# Editing a nanobody against the methyltransferase subunit CbiE

The binder, a nanobody (VHH), covered a surface near the C-terminal end of precorrin-6y C5,15-methyltransferase (decarboxylating) subunit CbiE from Bacillota. This surface comprised two helical segments, a strand and adjoining loops. All structures and binding outcomes described here were computed, and none was measured in an experiment.

Target sequence (possibly a single domain): MNPVRGKLTIVGCGPGGREYLTVQAGLAVQKAELLCGPQFLLDLFPGAKTQRVVVGADAWQVVDLVGSKIEAYRVVLLVTGDPGLHSLAQPVIRLLGRDRVQIVPGISSTQLAFAHLALPWEQARFFSLHGVREELVPAILQQFSVAPVGALLCSPTWTPRRVLEQIADVAGYRTVHVLSDLGRSSEYRISGRVANLALWAQGSGRSLVILTED

Starting binder sequence: EVQLVESGGGLVQPGGSLRLSCAASGFTVSSYNMAWFRQAPGKEREGVSGIFPDDGSIYYADSVKGRFTISSDNAKNTVYLQMNSLRPEDTAVYYCARKNKRSKRRSTIKAFDYWGKGTLVTVSS

Folding the sequences together gives this model.
Amino acid sequence: MNPVRGKLTIVGCGPGGREYLTVQAGLAVQKAELLCGPQFLLDLFPGAKTQRVVVGADAWQVVDLVGSKIEAYRVVLLVTGDPGLHSLAQPVIRLLGRDRVQIVPGISSTQLAFAHLALPWEQARFFSLHGVREELVPAILQQFSVAPVGALLCSPTWTPRRVLEQIADVAGYRTVHVLSDLGRSSEYRISGRVANLALWAQGSGRSLVILTED
Amino acid sequence: EVQLVESGGGLVQPGGSLRLSCAASGFTVSSYNMAWFRQAPGKEREGVSGIFPDDGSIYYADSVKGRFTISSDNAKNTVYLQMNSLRPEDTAVYYCARKNKRSKRRSTIKAFDYWGKGTLVTVSS
């Protein structure tokens, strides 16, 4: 899908390595007249003559920057992973309107985690603790703990260790995988039984906890 | 009666090595999840390494990975901790512990129901 005037094109860049870029992502960036994103994603596209603007995670900043420019220029916004999963894309779409956005997908951390485990994930249930109010967390963890295959995104306050400790009464005998920073040099993986793994699990940044069938 | 007796601690220079032993009696060591913990003065007790038959795993704390090796000798009913490339921050009392086989408690120190008295390791120049 090529960038067009009248719409913001949001491009998923995967975990941050050039080898995870789709051909479609590369083509979209090649045709952009204005390229926006965090510096480390902009660095994936050296040699582009396109005007570059560094933006952070503030959707209002992005919309202020691009809102009037999309009528005159082909504007691309770079995001990590896939725009549909815990991306700056969602608040930008909400502010700008779905009819003024188009999406180029990328490789999500969830997709990469199931690829590393060589597991089918069509029936997997997806949960997230990111940005969730503390009073809602127990209900989410209860649902996660009984899912036959579940993938849960941790948060800074709900680390993999804390999650494993909370679900041990229900899911203690189940096989679990903790995966962090997949596709990066700091990649971390540990697997075991829920009841055993909390003492040993370490997680930095955003981690995934995956419960599987035995 | 279940007992765990640690030995092999002592004074060693940085870069040196020690091998800790945990002689178990009253149960078969290969049937239980076993772990080494350590406690430095003024600090909380922390996990060092585990050999867990129930999921077939060996675990290491990040701070010791690559330097320490846990093993067992079923004929001697003993768990070992080989400690190489020792650093001053490894100075602690080292404890051997057995996880409760039927505990559904969270994977924490509280799930370990039998402990040795500990063996002191001092790493100092």
């Amino acid at each position: 899908m090529n960038p067009v005037r009248g719409k913001l094109t949001i491009v998923g860049c995967g975990p941050g390595g050039r080898e995870y870029l789709t051909v479609q992502a590369g083509l979209a960036v090649q045709k952009a007249e204005l390229l926006c994103g965090p510096q480390f994603l902009l660095d994936l596209f050296p040699g582009a003559k396109t005007q570059r603007v560094v933006v952070g995670a503030d959707a209002w900043q992005v919309v202020d920057l691009v809102g009037s420019k999309i009528e005159a220029y082909r504007v691309v916004l770079l995001v990590t992973g896939d725009p549909g999963l815990h991306s700056l894309a969602q608040p930008v779409i909400r502010l700008l309107g779905r009819d003024r956005v188009q999406i180029v997908p990328g490789i999500s951390s969830t997709q990469l985690a199931f690829a590393h485990l060589a597991l089918p994930w069509e029936q997997a249930r997806f949960f997230s603790l990111h940005g969730v109010r503390e009073e809602l967390v127990p209900a989410i963890l209860q649902q996660f703990s009984v899912a036959p295959v579940g993938a849960l995104l941790c948060s800074p306050t709900w680390t993999p260790r804390r999650v494993l400790e909370q679900i041990a009464d229900v899911a203690g005998y189940r096989t679990v995988h903790v995966l962090s920073d997949l596709g990066r040099s700091s990649e971390y993986r540990i697997s075991g039984r829920v009841a055993n793994l909390a003492l040993w699990a370490q997680g930095s940044g955003r981690s995934l906890v995956i419960l599987t069938e035995d | 009666e279940v007992q765990l007796v640690e030995s092999g601690g002592g004074l060693v220079q940085p870069g040196g090595s020690l091998r800790l032993s945990c002689a178990a009696s009253g149960f078969t060591v290969s049937s239980y999840n076993m772990a080494w913990f350590r406690q430095a003065p003024g600090k909380e007790r922390e996990g060092v390494s585990g050999i867990f038959p129930d999921d077939g795993s060996i675990y290491y704390a990040d701070s010791v990975k690559g330097r320490f090796t846990i093993s067992s000798d079923n004929a001697k009913n003993t768990v070992y901790l080989q400690m190489n490339s020792l650093r001053p921050e490894d100075t602690a009392v080292y404890y051997c512990a057995r996880k409760n086989k039927r505990s559904k408690r969270r994977s924490t120190i509280k799930a370990f129901d039998y402990w040795g008295k500990g063996t002191l390791v001092t790493v100092s120049s």

Numbering runs sequentially along each chain and follows no antibody scheme. On the target, one helical segment carried Glu165, Ala168 and Asp169, followed by a loop with Gly172 and Tyr173. The strand from Ile190 to Arg193 led into the helical stretch from Ala195 to Trp200, with Gln202 just beyond. In each round, edits were made to the best design so far, called the template, and the variant was compared with it.

## Round 1: D54T + S107W

D54T + S107W came out far behind in the prediction. In the template, CDR2 Asp54 hydrogen-bonded to target Asn196, while CDR3 Ser107 bonded to the target backbone at Ala195, Asn196 and Leu199. The variant could not be placed reliably. An indole may have been too large for such a close approach, although the loss of the aspartate could also have mattered.

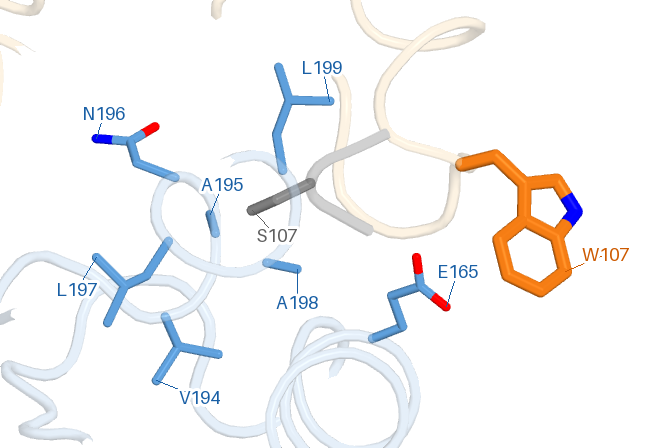
S107W overlaid on the template's pose near target Glu165 and Val194 to Leu199, with the old side chain gray, the new one orange and target residues blue. Dashes in these pictures mark polar contacts in a single prediction; the text counts only contacts that most of the models share.

## Round 2: Y59L

Y59L alone was predicted to impair binding severely. Tyr59 of CDR2 had rested against target Ile190, Leu197 and Trp200, and with leucine no dependable binding mode emerged. Hydrophobicity by itself apparently did not suffice, and this patch may have needed the reach and flat face of tyrosine.

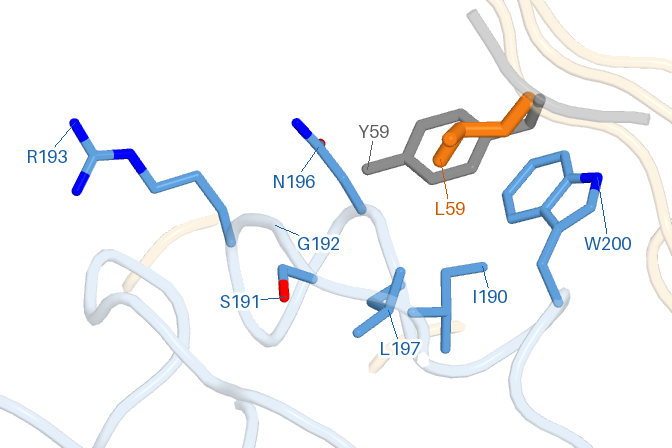
Y59L with target Ile190, Leu197 and Trp200.

## Round 3: D54M + R106F

The predicted effect of D54M + R106F was strongly negative. Methionine could not reproduce the bond from binder Asp54 to target Asn196. CDR3 Arg106 had lain along target Glu165 and Ala168, donating a hydrogen bond to the Glu165 backbone, which a phenyl ring cannot do. The complex became uncertain, and either loss could have been responsible.

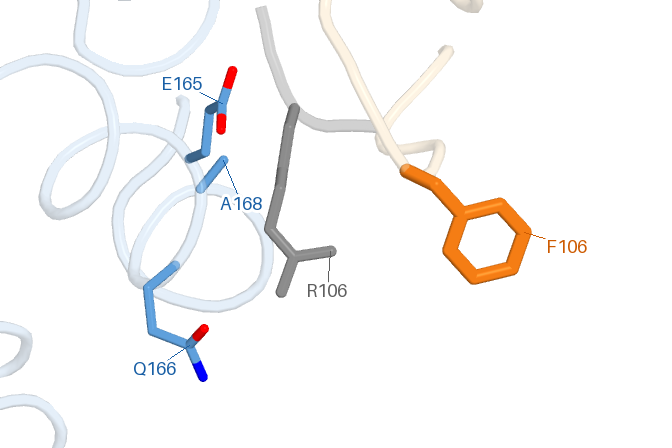
R106F overlaid on the template's pose beside target Glu165, Gln166 and Ala168.

## Round 4: Y59S + S107F

By the model, Y59S + S107F was much less likely to bind, and it had no well-defined pose. The pair removed the binder's ring from the target's Ile190, Leu197 and Trp200 patch and added one where CDR3 ran close to the target backbone. Both changes echoed earlier setbacks, but their effects could not be separated.

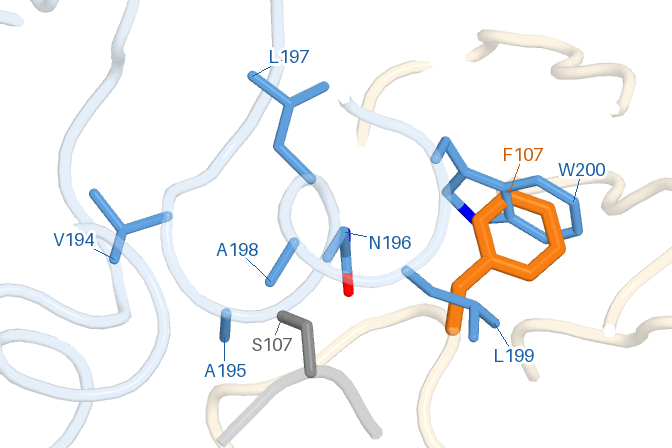
S107F overlaid on the template's pose against target Val194 to Trp200.

## Round 5: F52T

F52T was predicted to be highly deleterious. CDR2 Phe52 had packed against target Asn196 and Trp200, and the threonine variant found no convincing position on the target. A short, branched side chain probably could not cover the indole as the phenyl ring had.

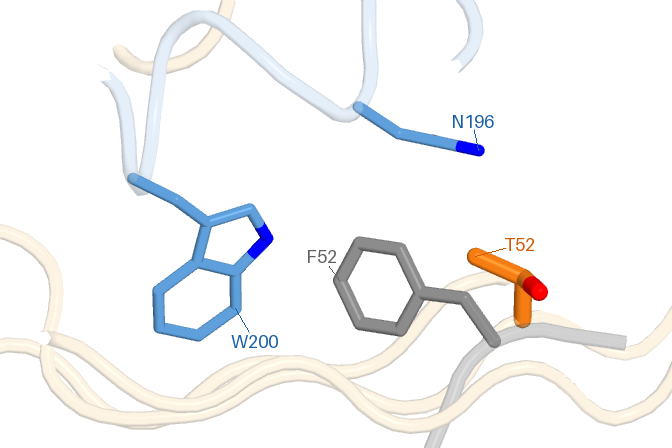
F52T with target Asn196 and Trp200.

## Round 6: R106N + S107Q

R106N + S107Q came out behind in the prediction. These neighboring CDR3 residues had gripped the target backbone, Arg106 at Glu165 and Ser107 around Ala195. Both replacements could form hydrogen bonds, yet the docking was unreliable. Asparagine may have been too short, or glutamine too long, to keep the geometry.

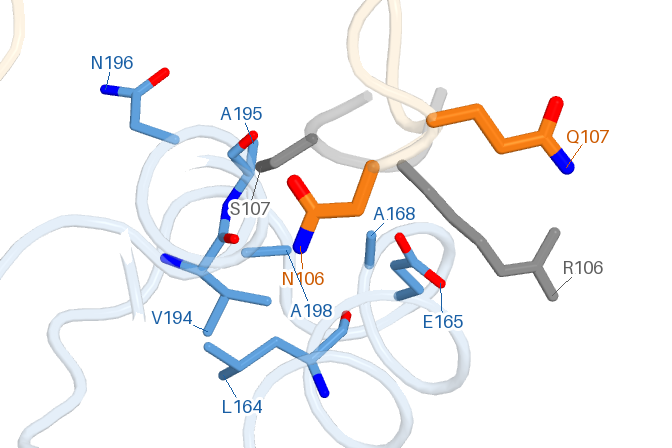
R106N + S107Q overlaid on the template's pose near target Glu165, Ala168, Ala195 and Asn196.

## Round 7: D55Y + F112L

D55Y + F112L was predicted to impair binding greatly. CDR2 Asp55 had touched target Arg193 and hydrogen-bonded to Asn196, while CDR3 Phe112 lay against target Leu199. The variant gave up both a carboxylate beside an arginine and an aromatic contact. With no trustworthy pose, it was unclear which cost more.

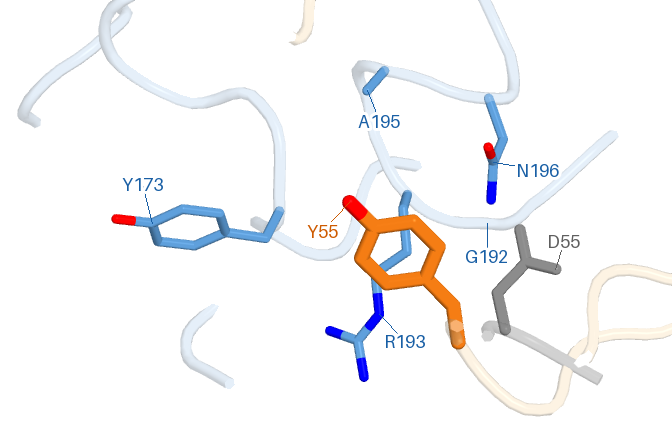
D55Y with target Tyr173, Arg193 and Asn196.

## Round 8: F52Y

The predicted effect of F52Y was positive, and the variant became the template. Binder Tyr52 kept the packing against target Asn196 and Trp200 and added a hydrogen bond to Trp200. The hydroxyl thus seemed to supply a polar contact while preserving the ring's fit. The gain came even though binder Ser107 lost backbone bonds to target Ala195 and Asn196.

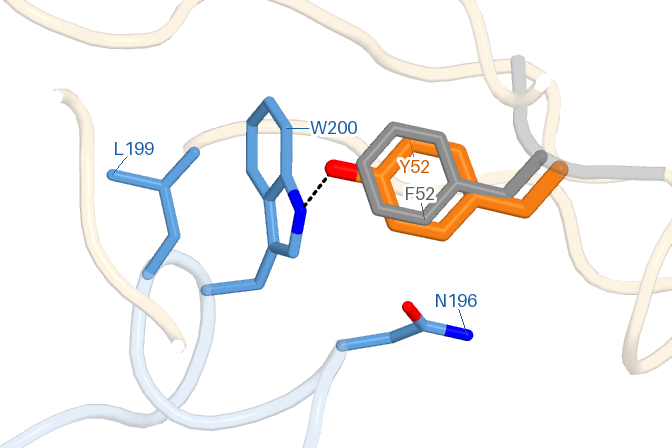
F52Y with target Asn196, Leu199 and Trp200.

## Round 9: Y52L + K104H

Y52L + K104H fell far behind in the prediction and could not be docked with confidence. Leucine removed the ring and hydroxyl that had engaged target Trp200, whereas CDR3 Lys104 had only grazed target Ala168. Given round 5, the lost ring was the likelier cause, though neither edit was tested alone.

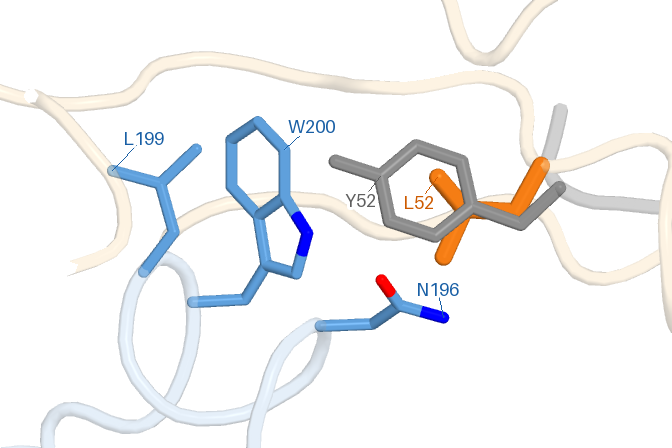
Y52L with target Asn196, Leu199 and Trp200.

## Round 10: N33R + K104R

N33R + K104R was, by the model, far less likely to bind. CDR1 Asn33 had hydrogen-bonded to target Asn196, and binder Lys104 had made only marginal contact. No credible pose remained. A long arginine at position 33 might have crowded the polar groups around Asn196, but an effect at position 104 could not be excluded.

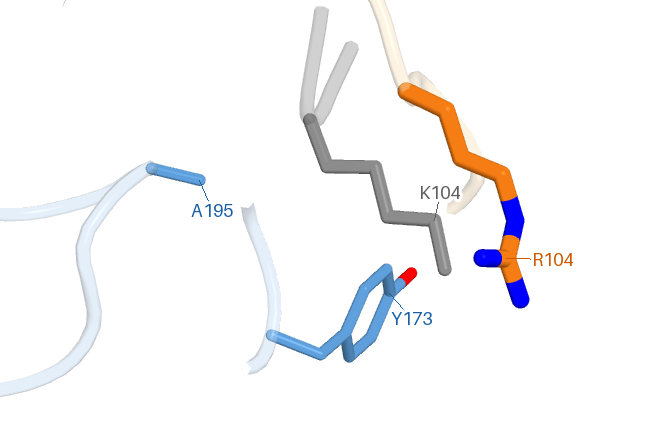
K104R with target Tyr173 and Ala195.

## Round 11: Y52R + R105E

For Y52R + R105E, the predicted effect was large and negative, and the binder's placement became doubtful. Besides removing the binder's tyrosine from target Trp200, the pair reversed the charge of CDR3 Arg105, which had formed a salt bridge with target Asp169. Lost aromatic packing and repulsion between carboxylates were both plausible causes.

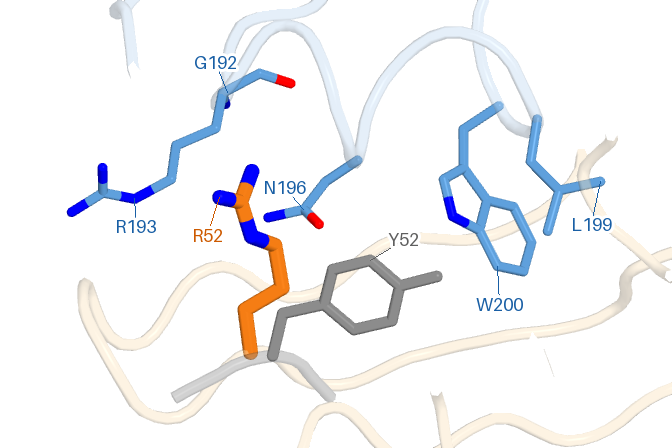
Y52R overlaid on the template's pose near target Arg193, Asn196 and Trp200.

## Round 12: S57N + S107A

S57N + S107A was predicted to improve binding, and both edits were carried forward. CDR2 Ser57 had scarcely reached target Ser191, whereas the longer asparagine hydrogen-bonded to that residue's backbone in the strand. Binder Ser107 had by then been packing on target Ala195 and Ala198, and alanine lay against Glu165 instead. Either edit could have produced the gain, but position 107 evidently tolerated a small side chain without a hydroxyl.

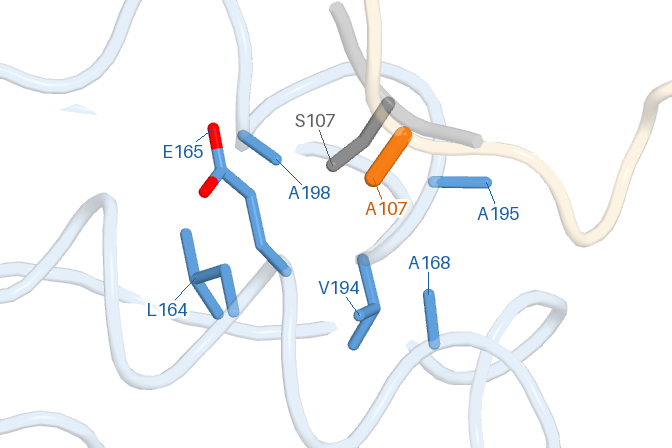
S107A with target Glu165, Ala168, Ala195 and Ala198.

## Round 13: D54Q

D54Q was predicted to be deleterious. Binder Asp54 had bonded to target Asn196, but glutamine kept no persistent contact with the target. A new hydrogen bond from framework Asp62 to target Gln202 did not compensate. The site appeared to suit a short carboxylate, consistent with the threonine and methionine variants.

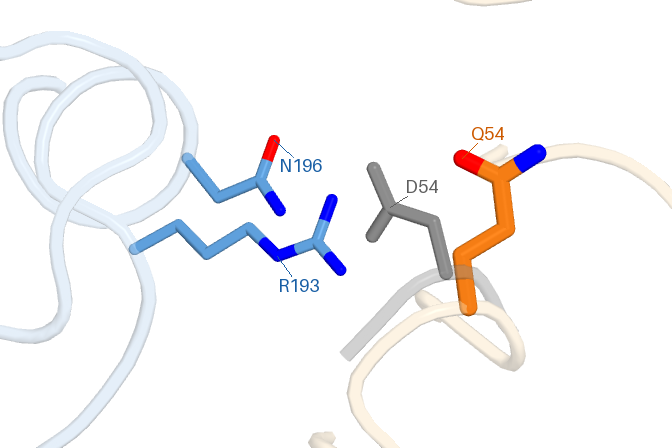
D54Q with target Arg193 and Asn196.

## Round 14: K104Y

K104Y was predicted to be neutral and was not retained. In this template, binder Lys104 lay against target Tyr173, and tyrosine did the same. That loop contact seemed to accept either an aliphatic stem or a ring, with no evident need for positive charge.

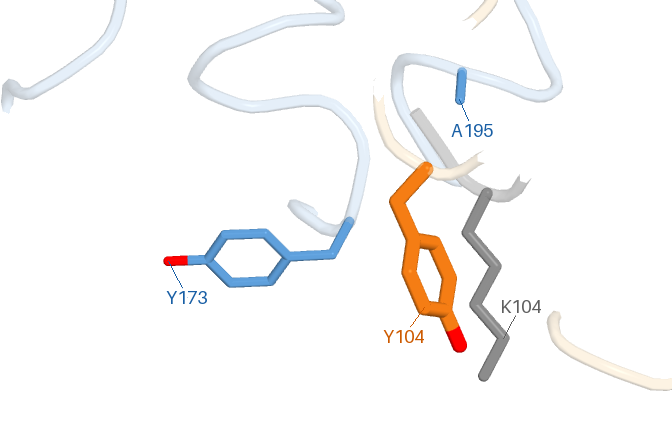
K104Y with target Tyr173 and Ala195.

## Round 15: K99E + T108G

K99E + T108G came out ahead in the prediction and became the template. In CDR3, Lys99 had hydrogen-bonded to target Asn196, which glutamate only brushed. Thr108 had packed on target Glu165, while glycine lightly touched Ala195, Ala198 and Leu199. These sparser contacts did not explain the gain. Glycine may have let the loop settle differently, but neither edit was isolated.

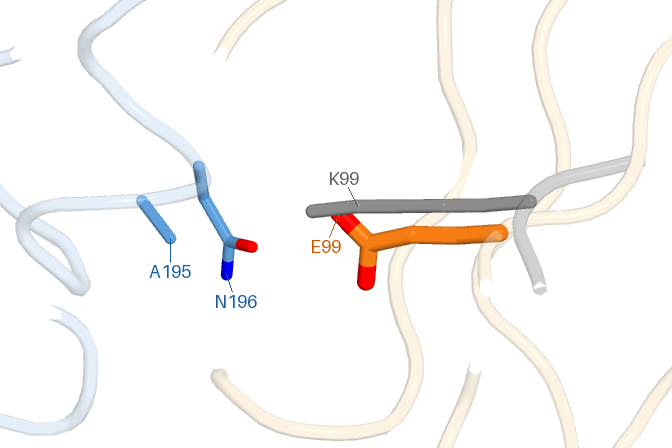
K99E with target Ala195 and Asn196.

## Round 16: D55G + Y59W

D55G + Y59W was much less likely to bind, by the model, and yielded no reliable complex. Glycine removed the bond from binder Asp55 to target Asn196, and tryptophan enlarged the ring facing target Ile190, Leu197 and Trp200. That patch may have fitted tyrosine specifically, although the missing aspartate could also account for the result.

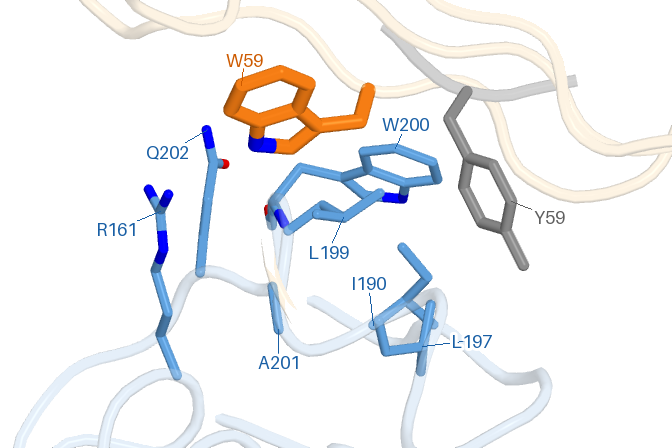
Y59W with target Ile190, Leu197, Leu199 and Trp200.

## The resulting design

The best design came from round 15 and carried F52Y + S57N + K99E + S107A + T108G. It came out far ahead of the start in the prediction, with moderate confidence in the modelled interface.

Final binder sequence: EVQLVESGGGLVQPGGSLRLSCAASGFTVSSYNMAWFRQAPGKEREGVSGIYPDDGNIYYADSVKGRFTISSDNAKNTVYLQMNSLRPEDTAVYYCARENKRSKRRAGIKAFDYWGKGTLVTVSS

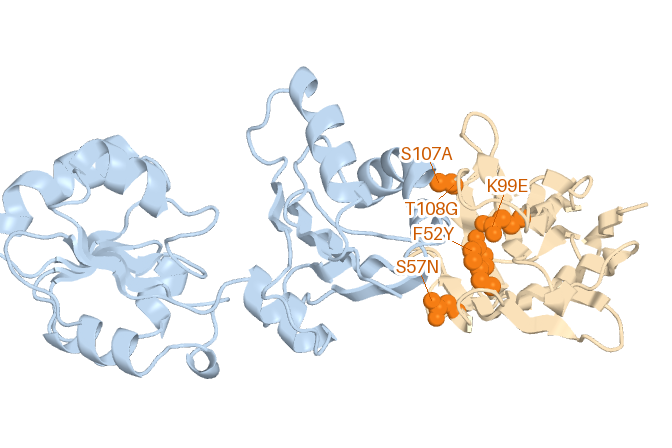
The whole final complex, with the target pale blue, the binder pale orange and side chains that differ from the start as orange spheres.

## What the predictions favored on this target

The predictions favored aromatic side chains from CDR2 around target Trp200. Tyrosine was best at binder position 52, where it both packed and hydrogen-bonded, and at position 59, where it also covered target Ile190 and Leu197. Binder Phe37 and Phe112 completed the nonpolar contact at target Leu199.

Target Asn196 was the polar center, bonded in the final model by binder Asp54, Asp55 and Lys104, with the clearest evidence for keeping Asp54. The favored design also had Asn57 reaching the backbone of target Ser191, Arg105 beside target Asp169, and small residues at binder positions 107 and 108.

The predictions argued against non-aromatic residues at binder position 52, and against replacing Tyr59 or Asp54. On the weaker evidence of paired edits, they also disfavored bulk at positions 33 and 107, loss of Asp55 or Arg106, and an acidic side chain facing target Asp169.